# Antibody variants against a clostridial eL8/eL30/eS12/Gadd45 domain protein

The target is a ribosomal protein eL8/eL30/eS12/Gadd45 domain-containing protein from Clostridia: MENDKALSMLGICRRAGKLSCGHDAAQTAIKHGHAMLCLLSSDASERLCEEFERACSSEGRSVPLIKTGYTMQEIGHATSLRSAVLTVDDRGLASRIQTILNIAYGEDNV

The starting Fv, with its heavy chain (HC) and light chain (LC) each numbered sequentially: VH: QVQLVQSGAEVKKPGASVKVSCKAFGYTFTYFFIHWVRQAPGQGLEWVGWIKTFDGKTNYAQKFQGRVTMTRDTSISTAYMELSRLRSDDTAVYYCARAHPLSPGLDIWGQGTMVTVSS VL: DIQMTQSPSSVSASVGDRVTIACRASESVSSFLNWYQQRPGKAPQLLIYAAKNLRSGVPSRFSGSGSGTDFTLTINSLQPEDFATYYCQQSSSTRFTFGGGTKLEIK

Co-folded model of the target and the binder:
Amino acid sequence: MENDKALSMLGICRRAGKLSCGHDAAQTAIKHGHAMLCLLSSDASERLCEEFERACSSEGRSVPLIKTGYTMQEIGHATSLRSAVLTVDDRGLASRIQTILNIAYGEDNV
Amino acid sequence: QVQLVQSGAEVKKPGASVKVSCKAFGYTFTYFFIHWVRQAPGQGLEWVGWIKTFDGKTNYAQKFQGRVTMTRDTSISTAYMELSRLRSDDTAVYYCARAHPLSPGLDIWGQGTMVTVSS
Amino acid sequence: DIQMTQSPSSVSASVGDRVTIACRASESVSSFLNWYQQRPGKAPQLLIYAAKNLRSGVPSRFSGSGSGTDFTLTINSLQPEDFATYYCQQSSSTRFTFGGGTKLEIK
Repeated sequence: MENDKALSMLGICRRAGKLSCGHDAAQTAIKHGHAMLCLLSSDASERLCEEFERACSSEGRSVPLIKTGYTMQEIGHATSLRSAVLTVDDRGLASRIQTILNIAYGEDNV
Repeated sequence: QVQLVQSGAEVKKPGASVKVSCKAFGYTFTYFFIHWVRQAPGQGLEWVGWIKTFDGKTNYAQKFQGRVTMTRDTSISTAYMELSRLRSDDTAVYYCARAHPLSPGLDIWGQGTMVTVSS
Repeated sequence: DIQMTQSPSSVSASVGDRVTIACRASESVSSFLNWYQQRPGKAPQLLIYAAKNLRSGVPSRFSGSGSGTDFTLTINSLQPEDFATYYCQQSSSTRFTFGGGTKLEIK
């Protein structure tokens, strides 16, 4: 756990009170405009993935949606809540996660 | 520079095993999964499996279950794929590629390792 | 495992043309579909992730669309360097699968 920076970031979001975990909490966060980023576990059902794709893009919303490489069990170890879906409800923390994505695809570091 | 560098070409006989290495440079090896993808001459891409570099857990395509083993050595930032009981239809270029666990597109690929299986 | 079917298997087009490549999944993959370009003799390169997002440095003439089972890659104003084989790949399942590829030949 401690060697996985991405899981550690989710733990930080949880301790800061900026993570909505589970179907109902994540739907509420998206619907009310609090969700800045939506994450799905790797074992999230097809139905759940389609539901949240629609929620993230409905009614003029544009919440980024990412299907992660982490199972519900791995997310549960990092966040203390076993969830197939969660939202990051802080712009700064969501931006830091998206910066990690930019590093994965981005500029030459040498 | 971010890159994956693979071991050199291999020529093997049917029934043998091959172990291909993939060394990471320019980034923190344990932050990304390593995938293996092969391509037979003139054919498309075929996913072999992935390894989580931080804990060594693996997932293999059903076709390769029981014949493939993926490992890694975090002290030298290197992933390995071993394929056993080789057959002529295992002749292919074998690529390693990385994926971030938060966005699993394969964004950096190794140069490929040609494995030729011939009698 | 989720099967990915690409069509056409090959296409010939002229510089400046608009080319559309289709990819169909055997079951829904939501928006979790990636596109790769492979030039002859080279490793594949990621073009598009999550159906529609261009990787940094990919020309804006490339675009992706679709969700669920039906996806398209579009190249507007085809250039000589776009001669390559294109692959879709789903990342919805923990076991990835690729489409069979579409070879783009430029007349």

Every structure and outcome here comes from computational prediction, and none has been measured at the bench.

## HC CDR2 and CDR3

The first mutant is HC D55N, in CDR2, where the aspartate sits close to another negative charge, target E74. Binding-wise, this variant is predicted to be greatly improved, and it becomes the baseline, the design that mutants are built on and compared with. The asparagine hydrogen bonds to E74, and nearby HC F33, K52 and F54 pick up contacts too. The gain probably comes from turning a repulsion into a hydrogen bond with almost no change in size.

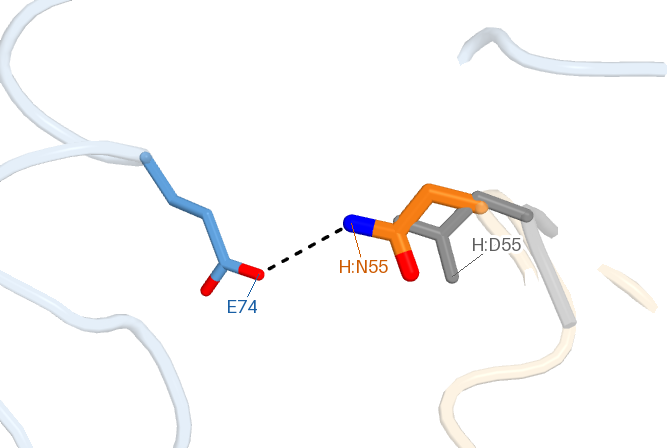
HC D55N beside target E74, with the old side chain in gray, the new one in orange and the target in blue. The close-ups each come from a single predicted structure, whose polar contacts are dashed; some don't hold up in repeat predictions, and the text doesn't count them.

HC L102F changes a CDR3 leucine that rests against target A6, T68 and Y70. Predicted binding after this change is about the same, so the leucine stays. The phenylalanine keeps those partners and also reaches target L10 and I97. There seems to be room for a ring here, but the extra contacts bring no evident benefit.

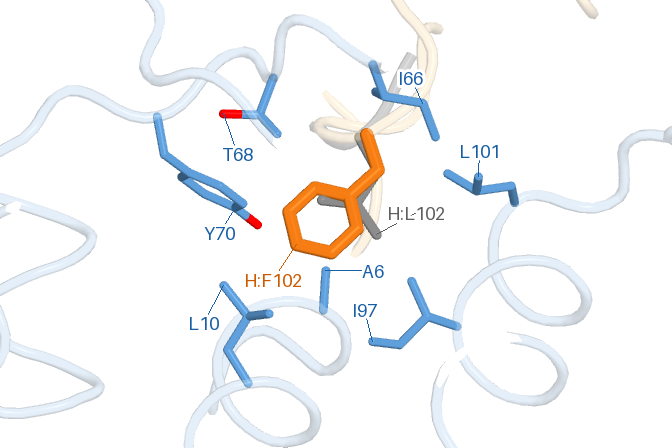
HC L102F among target A6, L10, T68, Y70 and I97.

## LC CDR1 and the acidic helix

LC S30V replaces a serine that only grazes C49, E50 and E53 on a target helix. With this change, the antibody is expected to bind better, and the valine joins the baseline. It settles against those same residues, although LC S31 loses a backbone hydrogen bond to E53. Its branched, nonpolar side chain probably covers the cysteine and the carbon stems of the glutamates better than serine can.

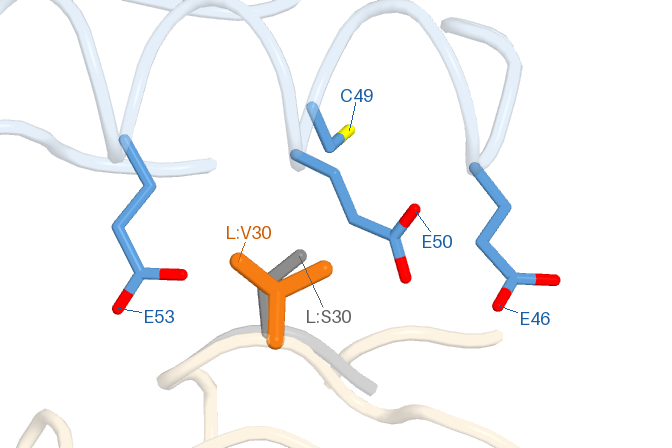
LC S30V facing target E46, C49, E50 and E53.

Next door, LC S31R alters a serine in marginal contact with target E53. The predicted effect is that binding gets neither stronger nor weaker, and the serine is kept. The arginine lies against E53 without forming a salt bridge, which may be why the complementary charge earns nothing.

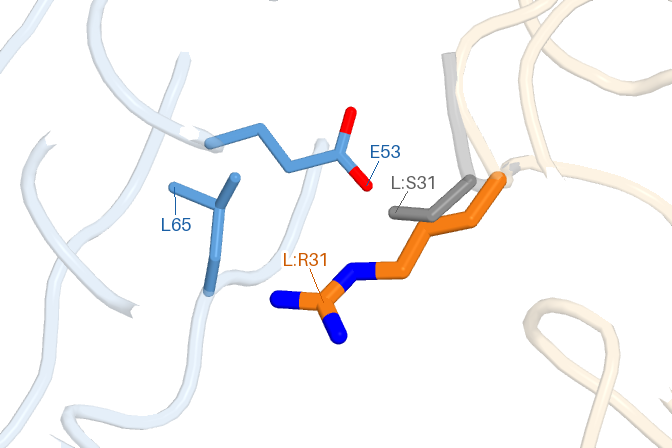
LC S31R with target E53 and L65.

## Around target E74

The next mutant combines HC K52R, HC H100N and LC S92M. The lysine forms a salt bridge with target E74 and a hydrogen bond to the backbone of target G69. The histidine touches target I100 and L101, and the serine's backbone hydrogen bonds to target K67. Binding-wise, the variant is predicted to be impaired, and it is set aside. The arginine bridges target D4 and E74 but gives up G69, the asparagine loses I100, and the methionine adds packing against target E46, C49 and K67. This mutant alone cannot show which change is responsible.

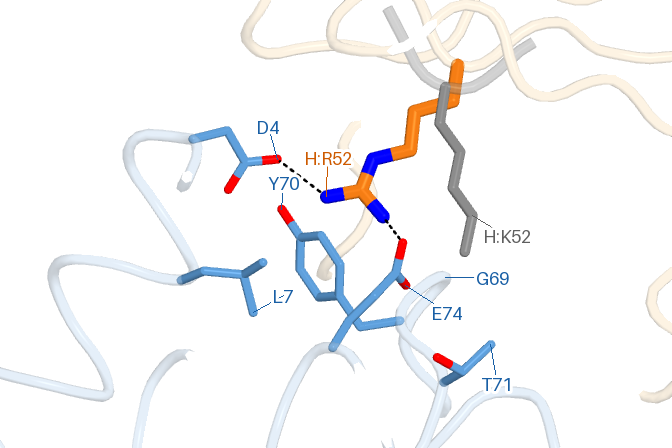
HC K52R in the combined mutant, with target D4, G69, Y70 and E74.

HC K52R is then made alone, replacing the same lysine between target G69 and E74. Modelled binding is again reduced, so the lysine stays. The arginine once more pairs with target D4 and E74, touches Y70 and loses the G69 bond, while HC T30 and Y31 let go of target N3. This change is therefore enough to do harm despite its extra salt bridge. The compact lysine amine probably fits the site better than a broad guanidinium group.

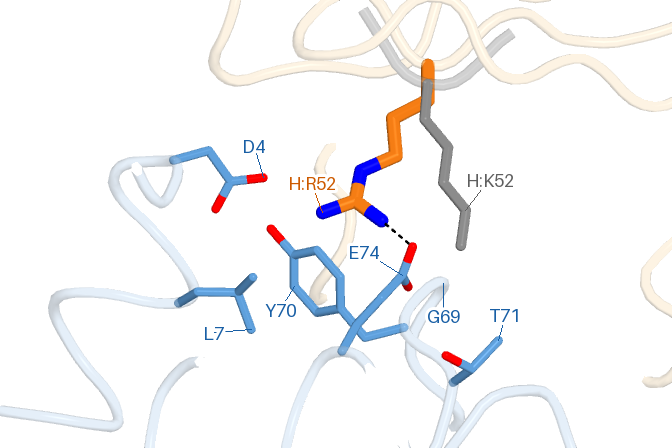
HC K52R alone, with target D4, G69, Y70 and E74.

HC N55E exchanges the asparagine that hydrogen bonds to target E74. If this change is made, the antibody is expected to bind worse, and the baseline keeps its asparagine. The glutamate puts a negative charge back beside E74, and the hydrogen bond disappears. Both acids tried here rank below the neutral amide, which points to charge more than length as the problem.

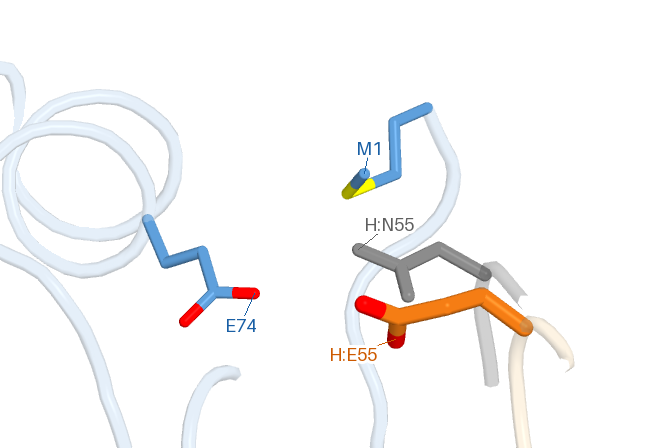
HC N55E with target M1 and E74.

## LC CDR1 and CDR3

LC S28K, V30Y and S92W come together. In the baseline, LC S28 touches target E46 and hydrogen bonds to E50, LC V30 sits on target C49, E50 and E53, and the LC S92 backbone bonds to target K67. The computed effect is that binding gets much weaker, and none is kept. The lysine only brushes E50, the tyrosine trades C49 for E46, and the tryptophan lies across E46, C49 and K67. LC F32 also loses target L40. Two large rings may crowd this stretch of helix, though the changes cannot be separated.

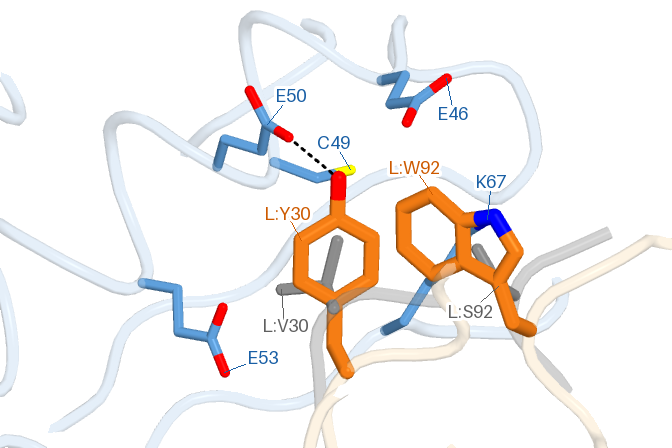
LC V30Y and S92W against target E46, C49, E50, E53 and K67.

LC S28D changes only the serine that contacts target E46 and E50. Binding-wise, the variant is predicted to be impaired, so the serine remains. The aspartate still touches both glutamates, but the hydrogen bond to E50 is gone. Placing a carboxylate beside two others, where a hydroxyl could donate a hydrogen bond, is the likely cost.

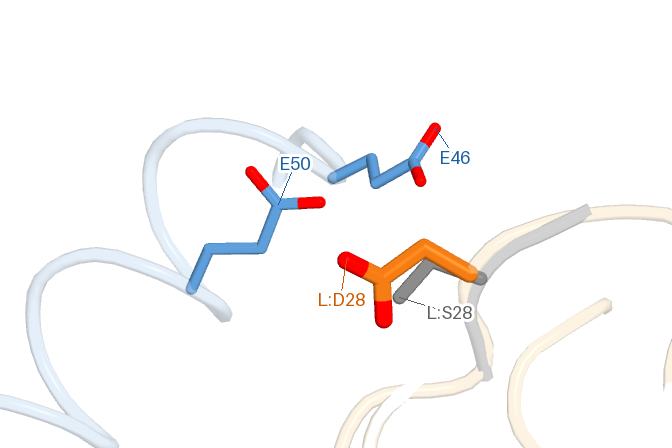
LC S28D beside target E46 and E50.

## The target's N-terminus and the HC loops

Another mutant carries HC Y31D, HC S103A and LC S91Y. The tyrosine lies along target N3, D4 and K5, the HC serine touches target L101, and the LC serine scarcely reaches target K67. Predicted binding after these changes is improved, and all three enter the baseline. The aspartate hydrogen bonds to the K5 backbone, while the alanine keeps L101 and adds packing and a backbone hydrogen bond with target Y105. The new LC tyrosine leans on K67, plausibly covering its long carbon chain. Any of these could contribute, and the gain comes even though HC T30 loses its contacts with N3.

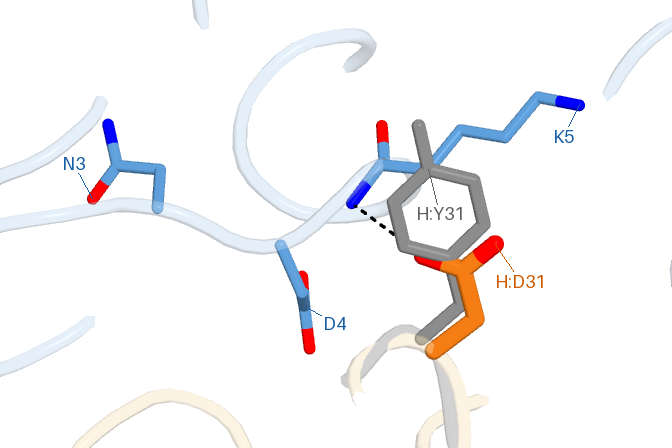
HC Y31D alongside target N3, D4 and K5.

HC F54H replaces a CDR2 phenylalanine nestled among target E2, N3, D4, L7 and Y70. The predicted effect is weaker binding, and the phenylalanine is retained. Of those partners the histidine keeps only D4, and HC F33 also loses Y70. A smaller, more polar ring seems less able to hold this cluster together.

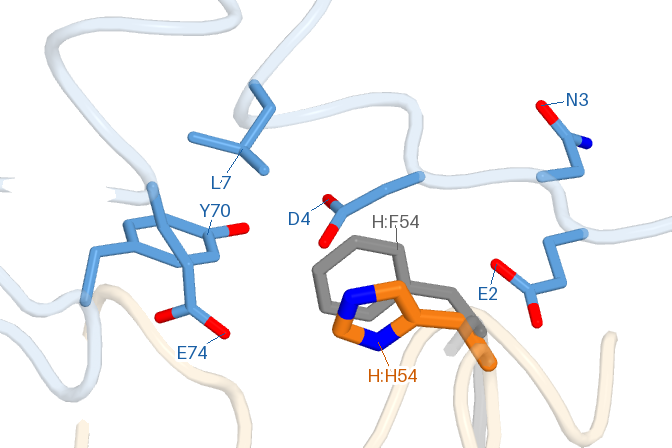
HC F54H among target E2, N3, D4, L7 and Y70.

HC F33K, HC H100F and LC Y49V alter three ring-bearing positions at once. HC F33 rests on target G69 and Y70, HC H100 on target I100, and the framework residue LC Y49 on target Y105. With these changes, the antibody is expected to bind far worse, and the baseline stands. The prediction cannot place the antibody reliably, so there are no new contacts to interpret. Losing aromatic packing at both target tyrosines is a plausible cause, but no single change can be blamed.

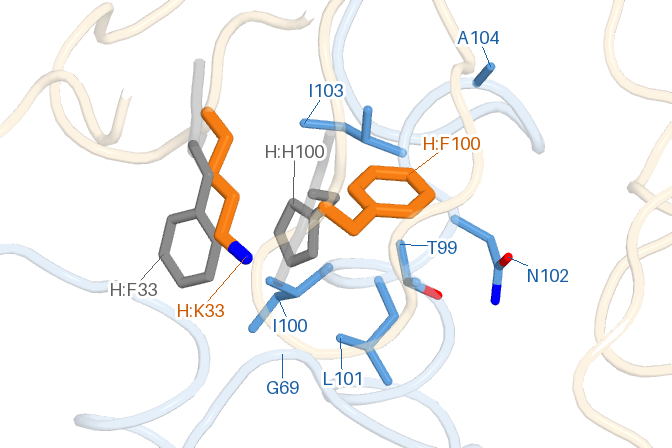
HC H100F and F33K, with target G69, I100, L101 and A104.

## Around target Y105 and K67

HC D107G removes a CDR3 side chain that only skims target A104. In the model, binding gets neither stronger nor weaker, and the aspartate stays. The glycine is at the edge of contact with target Y105, HC R98 gains hydrogen bonds to the backbone of target I103 and A104, and HC F54 trades target Y70 for E74. These shifts may cancel, or simply matter little.

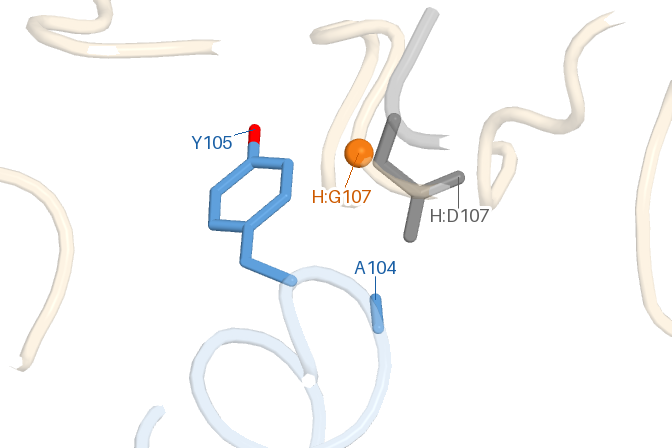
HC D107G near target A104 and Y105.

HC A103S restores the earlier serine where alanine contacts target L101 and Y105. Binding-wise, the variant is predicted to be unchanged, and the baseline keeps alanine. The serine makes the same contacts, including the backbone hydrogen bond to Y105. Either small residue evidently serves, which suggests that the earlier combined gain comes mainly from HC Y31D, LC S91Y or both.

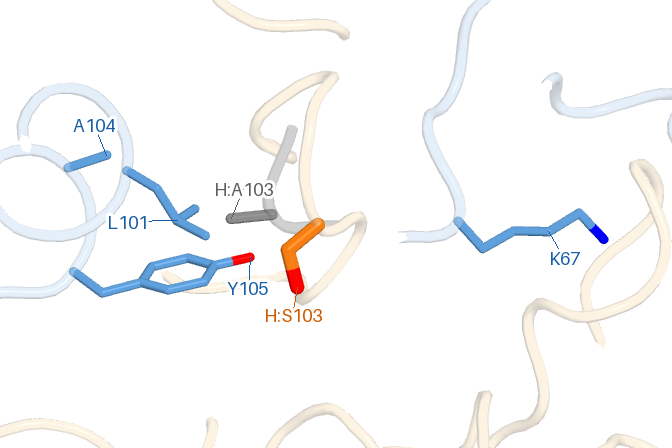
HC A103S with target K67, L101, A104 and Y105.

HC P104V is combined with LC V30S and LC Y91L. The proline is only loosely in touch with target K67 and Y105, whereas LC V30 sits on target C49, E50 and E53 and LC Y91 on K67. Computed binding after these changes is sharply reduced, and the mutant is dropped. All three new side chains make only glancing contacts. Serine has already ranked below valine at LC position 30, so that reversal probably explains part of the fall. Uncovering K67 or losing the proline's rigidity may add to it.

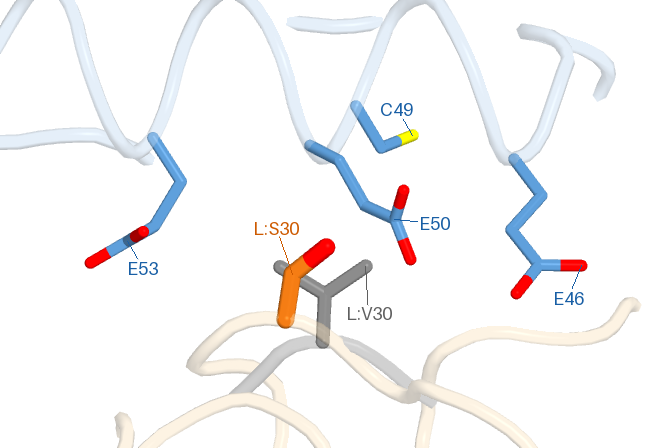
LC V30S facing target E46, C49, E50 and E53.

LC S56L changes a CDR2 serine on the fringe of target Y105, E107 and D108. If it is made, the antibody is expected to bind about equally well, so the serine is left in place. The leucine merely brushes E107, and the position is probably too peripheral for a larger nonpolar side chain to help.

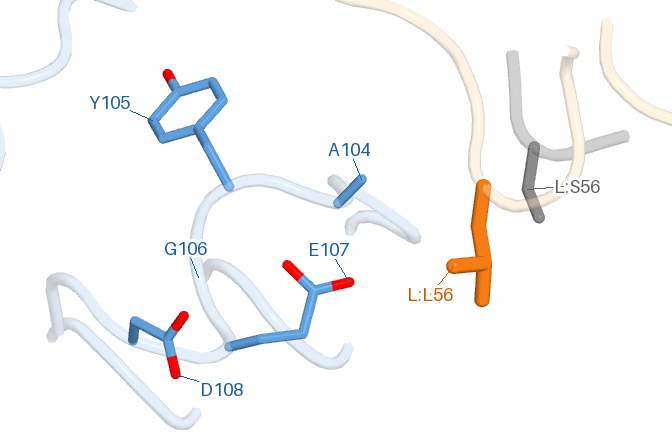
LC S56L near target Y105, E107 and D108.

## The whole interface

The best design of the series carries HC Y31D, D55N and S103A with LC S30V and S91Y. It is predicted to bind far better than the start, and its interface is modelled with confidence.

Its sequence is: VH: QVQLVQSGAEVKKPGASVKVSCKAFGYTFTDFFIHWVRQAPGQGLEWVGWIKTFNGKTNYAQKFQGRVTMTRDTSISTAYMELSRLRSDDTAVYYCARAHPLAPGLDIWGQGTMVTVSS VL: DIQMTQSPSSVSASVGDRVTIACRASESVVSFLNWYQQRPGKAPQLLIYAAKNLRSGVPSRFSGSGSGTDFTLTINSLQPEDFATYYCQQYSSTRFTFGGGTKLEIK

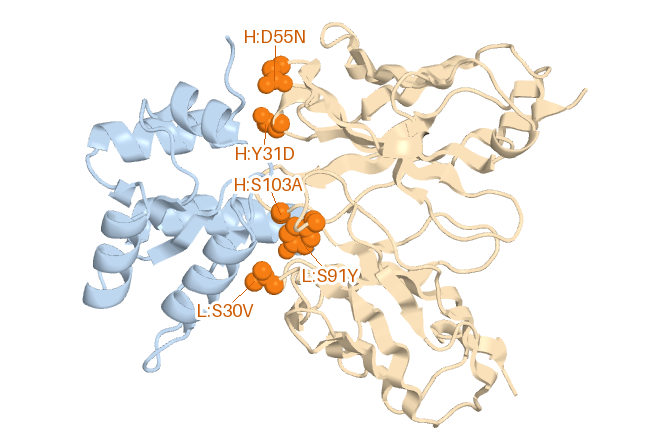
The final complex, with the target in pale blue, the antibody in pale orange and the side chains that differ from the start as orange spheres.

Beside this target's glutamates, the predictions favor compact, neutral side chains: asparagine at HC 55 for target E74, and serine at LC 28 and valine at LC 30 for the helix around target E50. Acids at HC 55 or LC 28 are best avoided. Positive charge is no general remedy, since arginine adds nothing at LC 31 and does worse than lysine at HC 52, where the lysine reaches both target E74 and the G69 backbone.

The predictions also favor phenylalanine at HC 54, against the target's N-terminus and Y70. Aromatic rings at HC 33, LC 49 and LC 91, covering target Y70, Y105 and K67 respectively, look worth keeping, although that evidence comes only from combined changes. The same caution applies to the apparent cost of enlarging LC 28, 30 and 92 together. Leucine is enough at HC 102, alanine or serine suits HC 103, and the peripheral HC 107 and LC 56 tolerate the changes tried without any predicted gain.